Refining a nanobody against M protein E1

The target is M protein E1 from Bifidobacterium longum: MKKTPEAVAMPVSDAQILIREYMRLTLTESVPRQGKDPDVARRLLDSLARNISQAVTFKTLRKDMYGTEENLDDFISERTVSGYTAMFENMFVIDPIKGWVPPARDPKRLQTKARRYFADPSIAAAMLGMSPAALIGDWQTFGFLFENLCIRDLLVYARSLLDIGIEPVRYYHDDSGLECDAIIELSDGRWGGIEIKSSEDKVPEAAANLCRLKGKLLRNPSARTREPEFLAVLVGVGEFAYQRDDGVYVIPVGVLGA

The starting nanobody, numbered sequentially along its chain, is: AVQLQASGGGFVQPGGSLRLSCAASGFTFSSYDMGWFRQAPGKEREFVSYISSDGGRTYYADSVKGRFTISRDNSKNTVYLQMNSLRAEDTATYYCAKGNLLQLLLRLLLKDYWGQGTQVTVSS

This is the structural model for those sequences.
């Protein structure tokens, strides 16, 4: 598997400086080349960084960008936010992940909101101004950045495997609040489910949630799902992978090789 | 093109031993983790064992832990599976695969990836 050569050997502070310079050039050169306003683009990136992994609406992004609920159309339209978001997706700065509705023909698939991730989670950290020391004090933000890293790696791995389509990774979220961070489904209905947790103490709950999702889908005839090929929890800490008694794999990110 | 050729299967009595080999070509073998899978007739493929690129980390499915040993020789571009204390339930076609553990789990989704494999039959 391919390695990520840039920044891997650099000190954290030097890598953050390079990322900030890259984003400055992106905003000052690439954004205007697309006919778009760098100030609007920067406000959007700041808001996307604050909303990593969340399925937020363009209305929510508008409110976050300008800090008001009043007269939002005087500041920016939803169509404009959508256009800037699409620009960043086309530039591969932002990776959108759509919701998974198990029956492939279910119209709700077209209606799912995207969860958005940075293609490089260090960009999000730079936009937030978060040093490693600040992240130690903010476990929620650290958890979202860890999830972004895992989603980035999943997208890379899934795209490199044989002929998986354009949208190889989705999320699951239903009306009861049951969630799964990543679902990978092939066209013939084979699938796997993955939970992402930054700390090891969350593994039992994450594994139980995966088993509950499996059971819920298999007992629901309208879902028309197969047994999953695997269920796994990716974790931030640990020395080796293992399989739990319930069949769920636990994989520390640090044991993943190239 | 990446090629993985598993060999060393055969017929053996319960309690016996076999050593499988997987010869690799078409990529820089020493840069990649490797794994073994198996599929018994009428069953889904299952993960058997994993070894990191430098050989320093290994993992085994619970069903084979303590009986099977994975190893590799990067100078020969080959990964091995030493199978001891064989049981009837170890009867399967065995496959090798390239990739880290997450990539190997993702490969369980790929029905057509697996090539020929090598047959192990344990008969009482």
């Amino acid at each position: 598997m391919k390695k990520t050569p840039e920044a891997v050997a650099m000190p954290v502070s030097d890598a953050q400086i390079l990322i900030r310079e890259y984003m400055r050039l992106t905003l000052t050169e690439s954004v205007p080349r697309q006919g778009k306003d760098p100030d609007v683009a920067r406000r959007l990136l700041d808001s996307l960084a604050r909303n990593i992994s969340q399925a937020v609406t363009f209305k929510t992004l508008r409110k976050d960008m300008y800090g008001t609920e009043e007269n939002l159309d005087d500041f920016i339209s939803e169509r404009t936010v959508s256009g800037y978001t699409a620009m960043f997706e086309n530039m591969f700065v932002i990776d959108p992940i759509k919701g998974w509705v198990p029956p492939a023909r279910d119209p709700k698939r077209l209606q799912t909101k995207a969860r958005r991730y940075f293609a490089d989670p260090s960009i999000a950290a730079a936009m937030l101004g978060m040093s490693p020391a600040a992240l130690i004090g903010d476990w929620q933000t650290f958890g979202f950045l860890f999830e972004n890293l895992c989603i980035r790696d999943l997208l890379v791995y899934a795209r490199s495997l044989l002929d998986i389509g354009i949208e190889p990774v989705r999320y699951y979220h239903d009306d009861s609040g049951l969630e799964c961070d990543a679902i990978i489904e092939l066209s013939d209905g084979r699938w796997g489910g993955i939970e992402i947790k930054s700390s090891e103490d969350k593994v039992p709950e994450a594994a139980a949630n995966l088993c509950r999702l499996k059971g819920k889908l298999l007992r629901n005839p309208s879902a028309r799902t197969r047994e999953p090929e695997f269920l796994a929890v990716l974790v931030g800490v640990g020395e080796f992978a293992y399989q739990r008694d319930d069949g769920v794999y636990v994989i520390p990110v640090g044991v993943l090789g190239a | 093109a990446v090629q993985l050729q598993a060999s060393g299967g055969g017929f053996v009595q319960p309690g016996g031993s076999l050593r499988l080999s997987c010869a690799a070509s078409g990529f820089t073998f020493s840069s990649y983790d490797m794994g073994w899978f198996r599929q018994a007739p009428g069953k889904e493929r299952e993960f058997v064992s994993y070894i990191s690129s430098d050989g320093g980390r290994t993992y085994y499915a619970d069903s084979v832990k303590g009986r099977f040993t994975i190893s590799r020789d990067n100078s020969k571009n080959t990964v091995y599976l030493q199978m001891n204390s064989l049981r009837a339930e170890d009867t399967a076609t065995y496959y090798c695969a390239k990739g880290n553990l997450l990539q190997l789990l993702l490969r369980l989704l790929l029905k057509d990836y697996w090539g020929q494999g090598t047959q192990v039959t344990v008969s009482s």

All structures and binding effects here are computed, and only experiments could confirm them.

Trial 1 tests S31Y+N100W+L109F. The binder's S31, in CDR1, grazes target A258. In CDR3, N100 hydrogen-bonds to target Y157 and the G257 backbone, while L109 sits among target I184, L186, R190, W191, E229 and F230. As a result of these changes, predicted affinity falls sharply. No reliable pose emerges. Tryptophan may crowd the site of N100's hydrogen bonds, but the three effects cannot be separated.

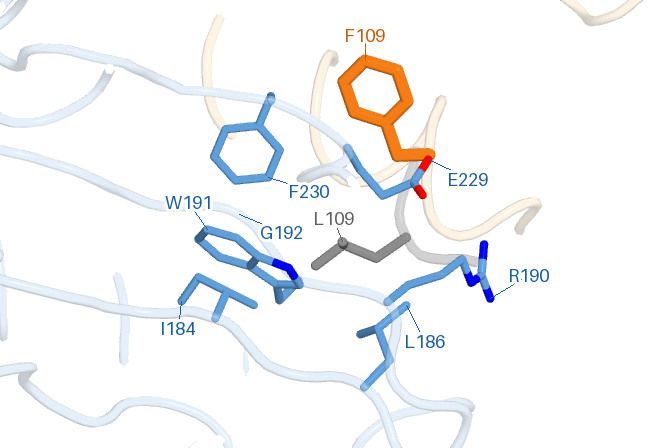
L109F near target I184, W191 and F230, with the old side chain gray, the new one orange and target residues blue. The close-ups each come from a single predicted structure, whose polar contacts are dashed; the description keeps to bonds found in a majority of the models.

Trial 2 tests Y59H+L101I+K111Y. Y59, in CDR2, lies against target A241 and Y242 and hydrogen-bonds to the Q243 backbone. In CDR3, L101 touches target I251 and K111 touches target R190. According to the structural model, the combination decreases binding. The new contacts are uncertain, though isoleucine, branching closer to the backbone, may not fit where leucine does.

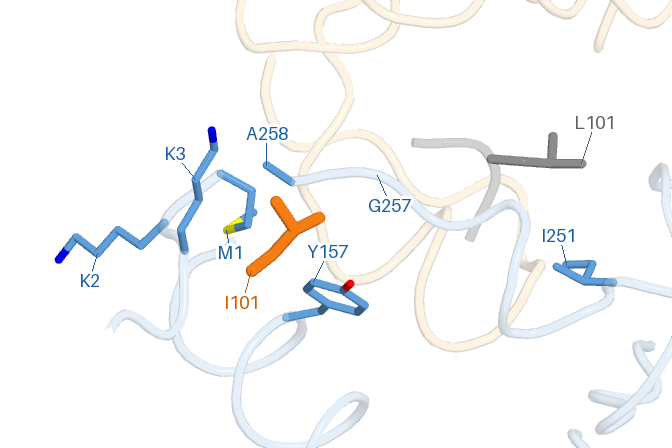
L101I overlaid on the earlier pose, near target Y157, I251 and G257.

Trial 3 tests D33S+L109W. D33, in CDR1, brushes target V255 and G257, and L109 occupies the pocket beside target W191. For this pair, predicted binding is lower. The variant cannot be placed with confidence, so it is only a guess that tryptophan overfills the pocket.

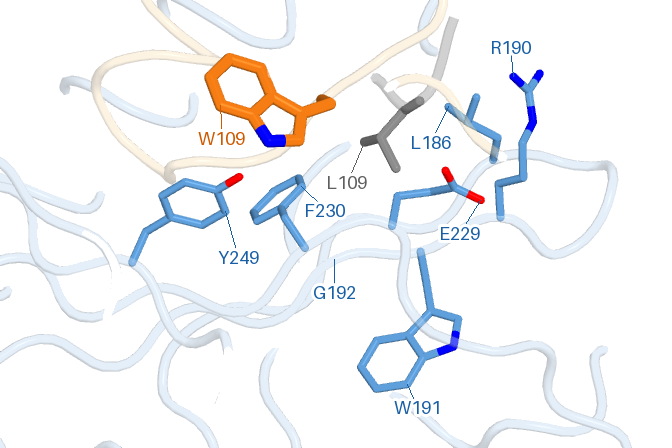
L109W overlaid on the earlier pose, near target L186, W191 and F230.

Trial 4 tests R57S+Y59D+L110H. R57, in CDR2, hydrogen-bonds to the target's E239 backbone and touches V255. Y59 rests on target A241 and Y242, and L110, in CDR3, on target L161 and L162. With these changes built in, the nanobody is expected to be a looser partner. S57 only skims target F240, D59 retains just target Y242, and H110 keeps leucine's neighbors. The lost CDR2 hydrogen bonds and packing probably outweigh a new contact between framework F47 and target Y249.

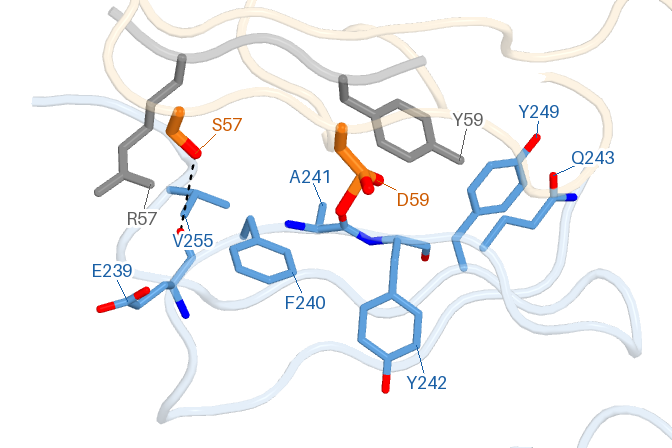
Y59D and R57S beside target E239, F240, Y242 and Q243.

Trial 5 tests L110A, shortening the side chain that rests on target L161 and L162. In this mutant, computed binding is about preserved. Alanine gives up both contacts and merely grazes target R190, which suggests that this packing contributes little. The starting nanobody remains the best design so far.

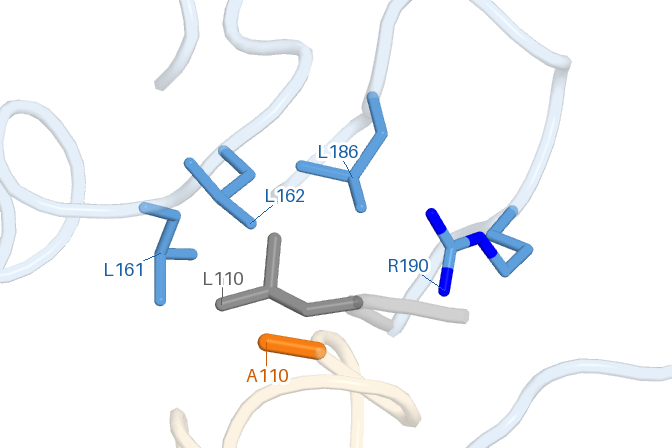
L110A beside target L161, L162 and R190.

Trial 6 tests Y50F+L108N+L109Y. Y50, in CDR2, lightly touches target V255, and L108 brushes target R190 and E229 next to the pocket holding L109. The variant is predicted to perform worse than the best design so far. Its pose is unresolved, but burying a tyrosine hydroxyl among nonpolar groups could be costly.

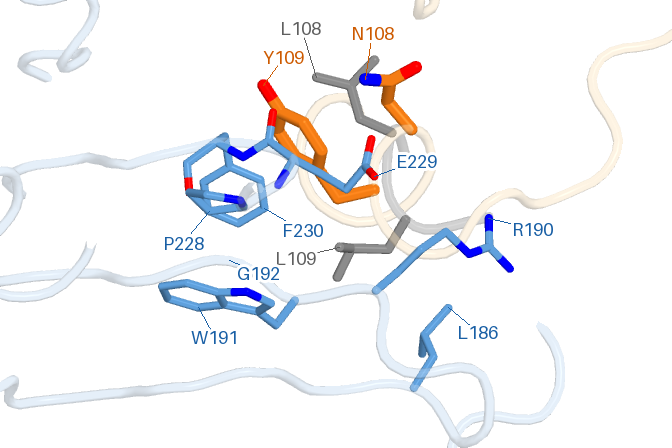
L109Y and L108N overlaid on the earlier pose, near target R190, E229 and F230.

Trial 7 tests L105I+L106Y+L110T, all in CDR3. L105 lies against target F230 and Y249, L106 against target Y157, L161, I184 and F230, and L110 against target L161 and L162. As a result, modelled affinity drops steeply, and no dependable pose is found. Since position 110 tolerates alanine, the other changes are likelier causes, perhaps because tyrosine is too large for the space around L106.

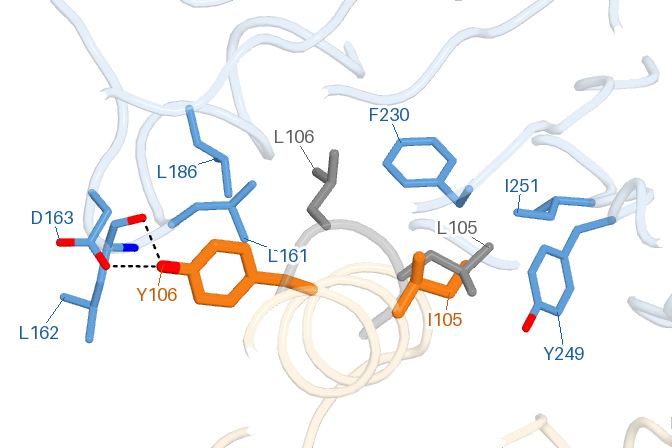
L106Y and L105I near target L161, F230 and Y249.

Trial 8 tests L102T+L109R. L102, in CDR3, nestles among target L154, Y157, L234 and L256, while L109 reaches target I184 and L186. According to the model, the pair greatly decreases binding. The new contacts cannot be established, but both changes put polar groups at largely hydrophobic sites, where shedding water would probably go unrewarded.

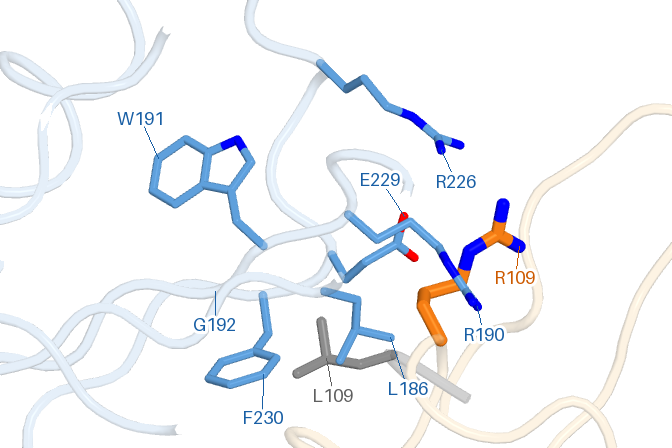
L109R overlaid on the earlier pose, near target L186, R190 and E229.

Trial 9 tests L101W+Q103I+L109E. L101 touches target I251, Q103 leans on target Y157, and L109's neighbors include target E229 and F230. For this combination, computed binding is lower. With no trustworthy pose, crowding by tryptophan and repulsion between the new glutamate and target E229 remain only possibilities.

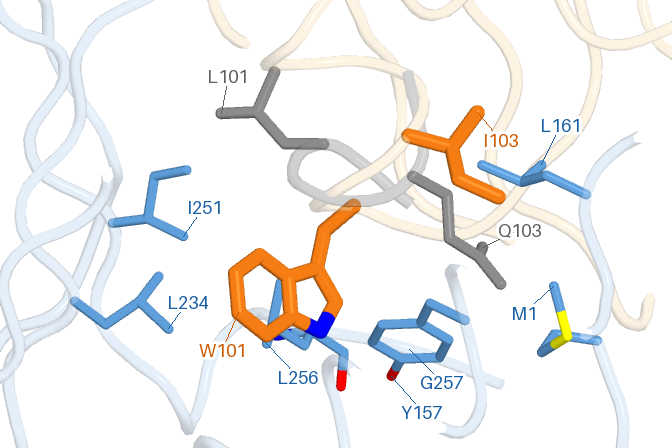
L101W and Q103I overlaid on the earlier pose, near target Y157, L234 and I251.

Trial 10 tests Q103R+R107K+L109F, all in CDR3. Q103 contacts target Y157, R107 contacts target L161, and L109 fills the pocket by target W191. With these changes engineered in, the nanobody is predicted to be a tighter partner, and all three are carried forward.

R103 forms a salt bridge with target D153 and lies against V156 and Y157, although the target's like-charged R152 is close. K107 makes a backbone hydrogen bond to target Y157, and F109 meets target F230 and Y249. The binder's N100 trades its hydrogen bond with target Y157 for bonds to D153 and the A258 backbone. Charge pairing and aromatic packing may both help, but no change is isolated. L109F also appears in trial 1, so its companions there probably account for that loss.

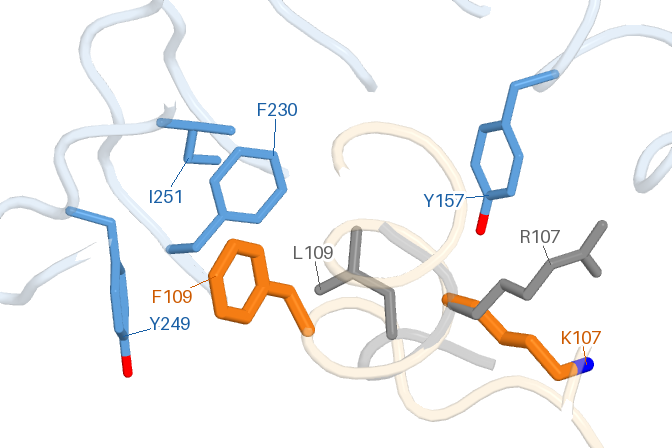
L109F and R107K near target Y157, F230 and Y249, with the old binder overlaid on the new pose.

Trial 11 tests Y59R+N100E+F109M. Y59 now rests on target E239 and F240, N100 hydrogen-bonds to target D153, G257 and A258, and F109 touches target F230 and Y249. In this mutant, predicted binding is greatly diminished, and the pose is uncertain. Glutamate may be too long for asparagine's site, while the other changes each remove an aromatic contact.

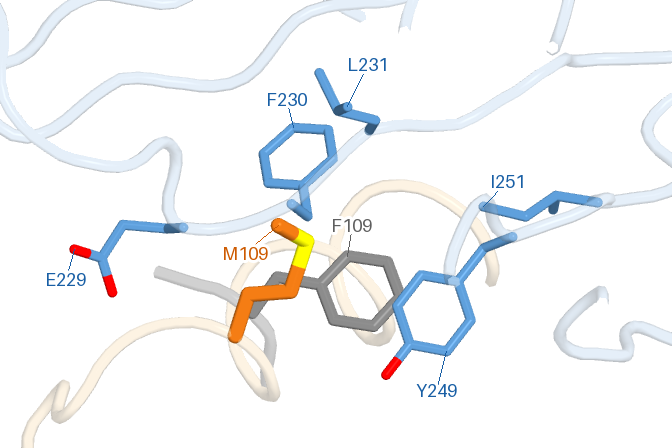
F109M overlaid on the earlier pose, near target F230 and Y249.

Trial 12 tests S31L+K111Q. S31 skims target A9 and A258, and K111 now forms a salt bridge with target E229. The variant is expected to perform far worse than the best design so far. No convincing pose is available to explain so large a drop. Losing the salt bridge could contribute, as could extra bulk at position 31.

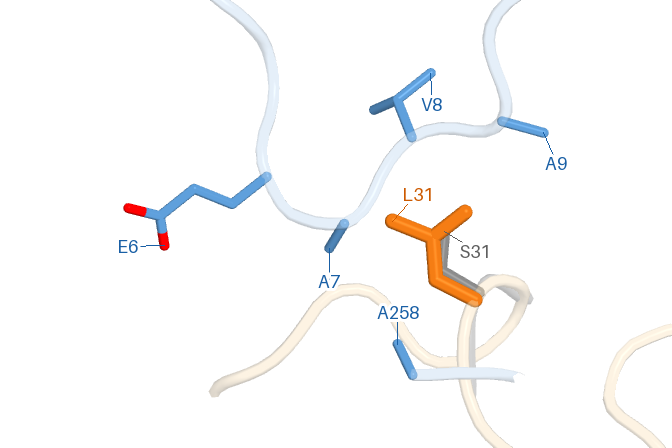
S31L overlaid on the earlier pose, near target V8, A9 and A258.

Trial 13 tests L106S+F109K. L106 sits against target Y157, I184 and F230, and F109 against target F230 and Y249. As a result of the pair, computed affinity decreases sharply. The contacts are unresolved, but a small polar serine and a charged lysine seem poorly suited to this hydrophobic surface.

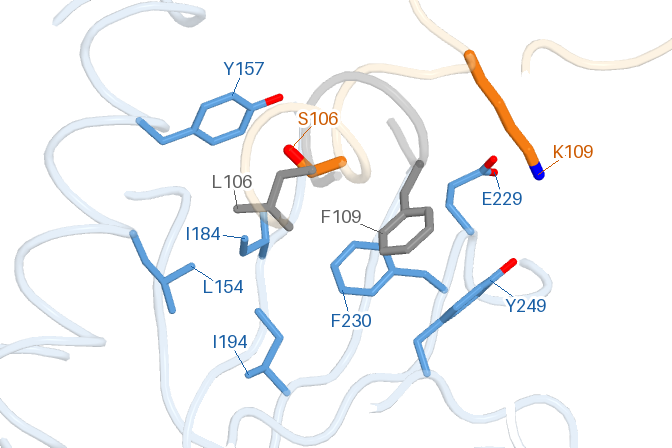
L106S and F109K overlaid on the earlier pose, near target Y157, I184 and F230.

Trial 14 tests Y59I, replacing the ring that rests on target E239 and F240. According to the structural model, the change increases binding, and it is kept. The pose shifts, bringing I59 against target Y242, Q243 and Y249, and R57 against target F240. Framework E44 gains a salt bridge with target R226 but also approaches the like-charged E229, which loses its bridge to the binder's K111. A compact nonpolar side chain probably suits this patch, consistent with the losses in variants carrying histidine, aspartate or arginine here, although the shift itself may supply some of the gain.

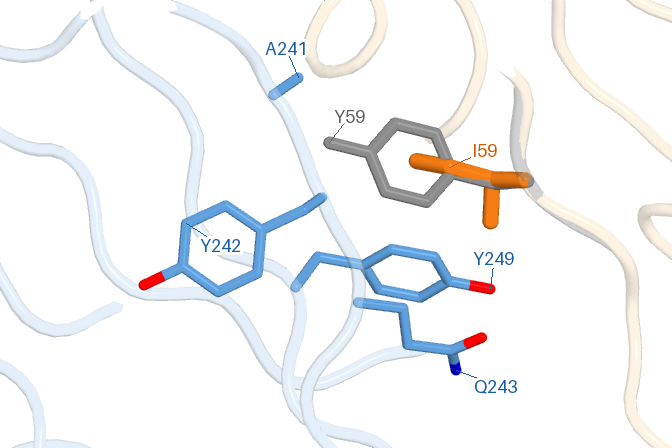
Y59I near target Y242, Q243 and Y249, with the old binder overlaid on the new pose.

Trial 15 tests R57H+N100D. R57 lies on target F240, while N100, after the shift, only grazes target G257 and A258. For this pair, predicted binding is higher, and both changes are kept. H57 stays on target F240, and D100 touches target L256 and hydrogen-bonds to the G257 backbone, which also gains a bond from the binder's R103. Aspartate, unlike tryptophan or glutamate, keeps asparagine's size and may seat the loop better, but histidine could share the credit.

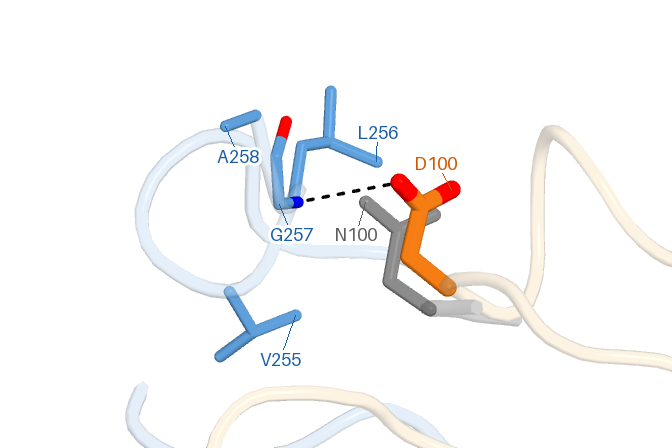
N100D beside target L256, G257 and A258.

The best design overall carries R57H+Y59I+N100D+Q103R+R107K+L109F and is predicted to bind far better than the starting nanobody, through a confidently modelled interface. Its sequence is: AVQLQASGGGFVQPGGSLRLSCAASGFTFSSYDMGWFRQAPGKEREFVSYISSDGGHTIYADSVKGRFTISRDNSKNTVYLQMNSLRAEDTATYYCAKGDLLRLLLKLFLKDYWGQGTQVTVSS

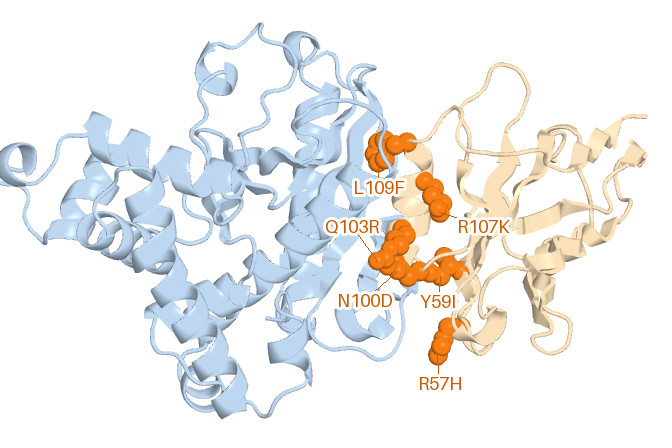
The final complex, with the target pale blue, the binder pale orange and the side chains that differ from the start as orange spheres.

Against this target, the predictions favor a hydrophobic CDR3 of closely matched shape. In the final model, L101 meets target A241, Y249 and I251, and L102 sits among target L154, Y157, L234 and L256. L105 and L106 flank target F230, and F109 occupies the pocket lined by target I184, L186 and W191. Leucine or phenylalanine serves at 109, whereas position 110 can shrink to alanine at little predicted cost.

Around this core, the predictions favor isoleucine at 59, the only gain traced to a single change. They also favor a short polar residue at 100 and arginine at 103, both bonding to the target's G257 backbone, with histidine at 57 resting on target F240. They disfavor polar replacements at 102 and 106, charged residues or rings larger than phenylalanine's at 109, and added bulk at 31, 100 and 101. These cautions come from combined changes, so each is an inference about its position.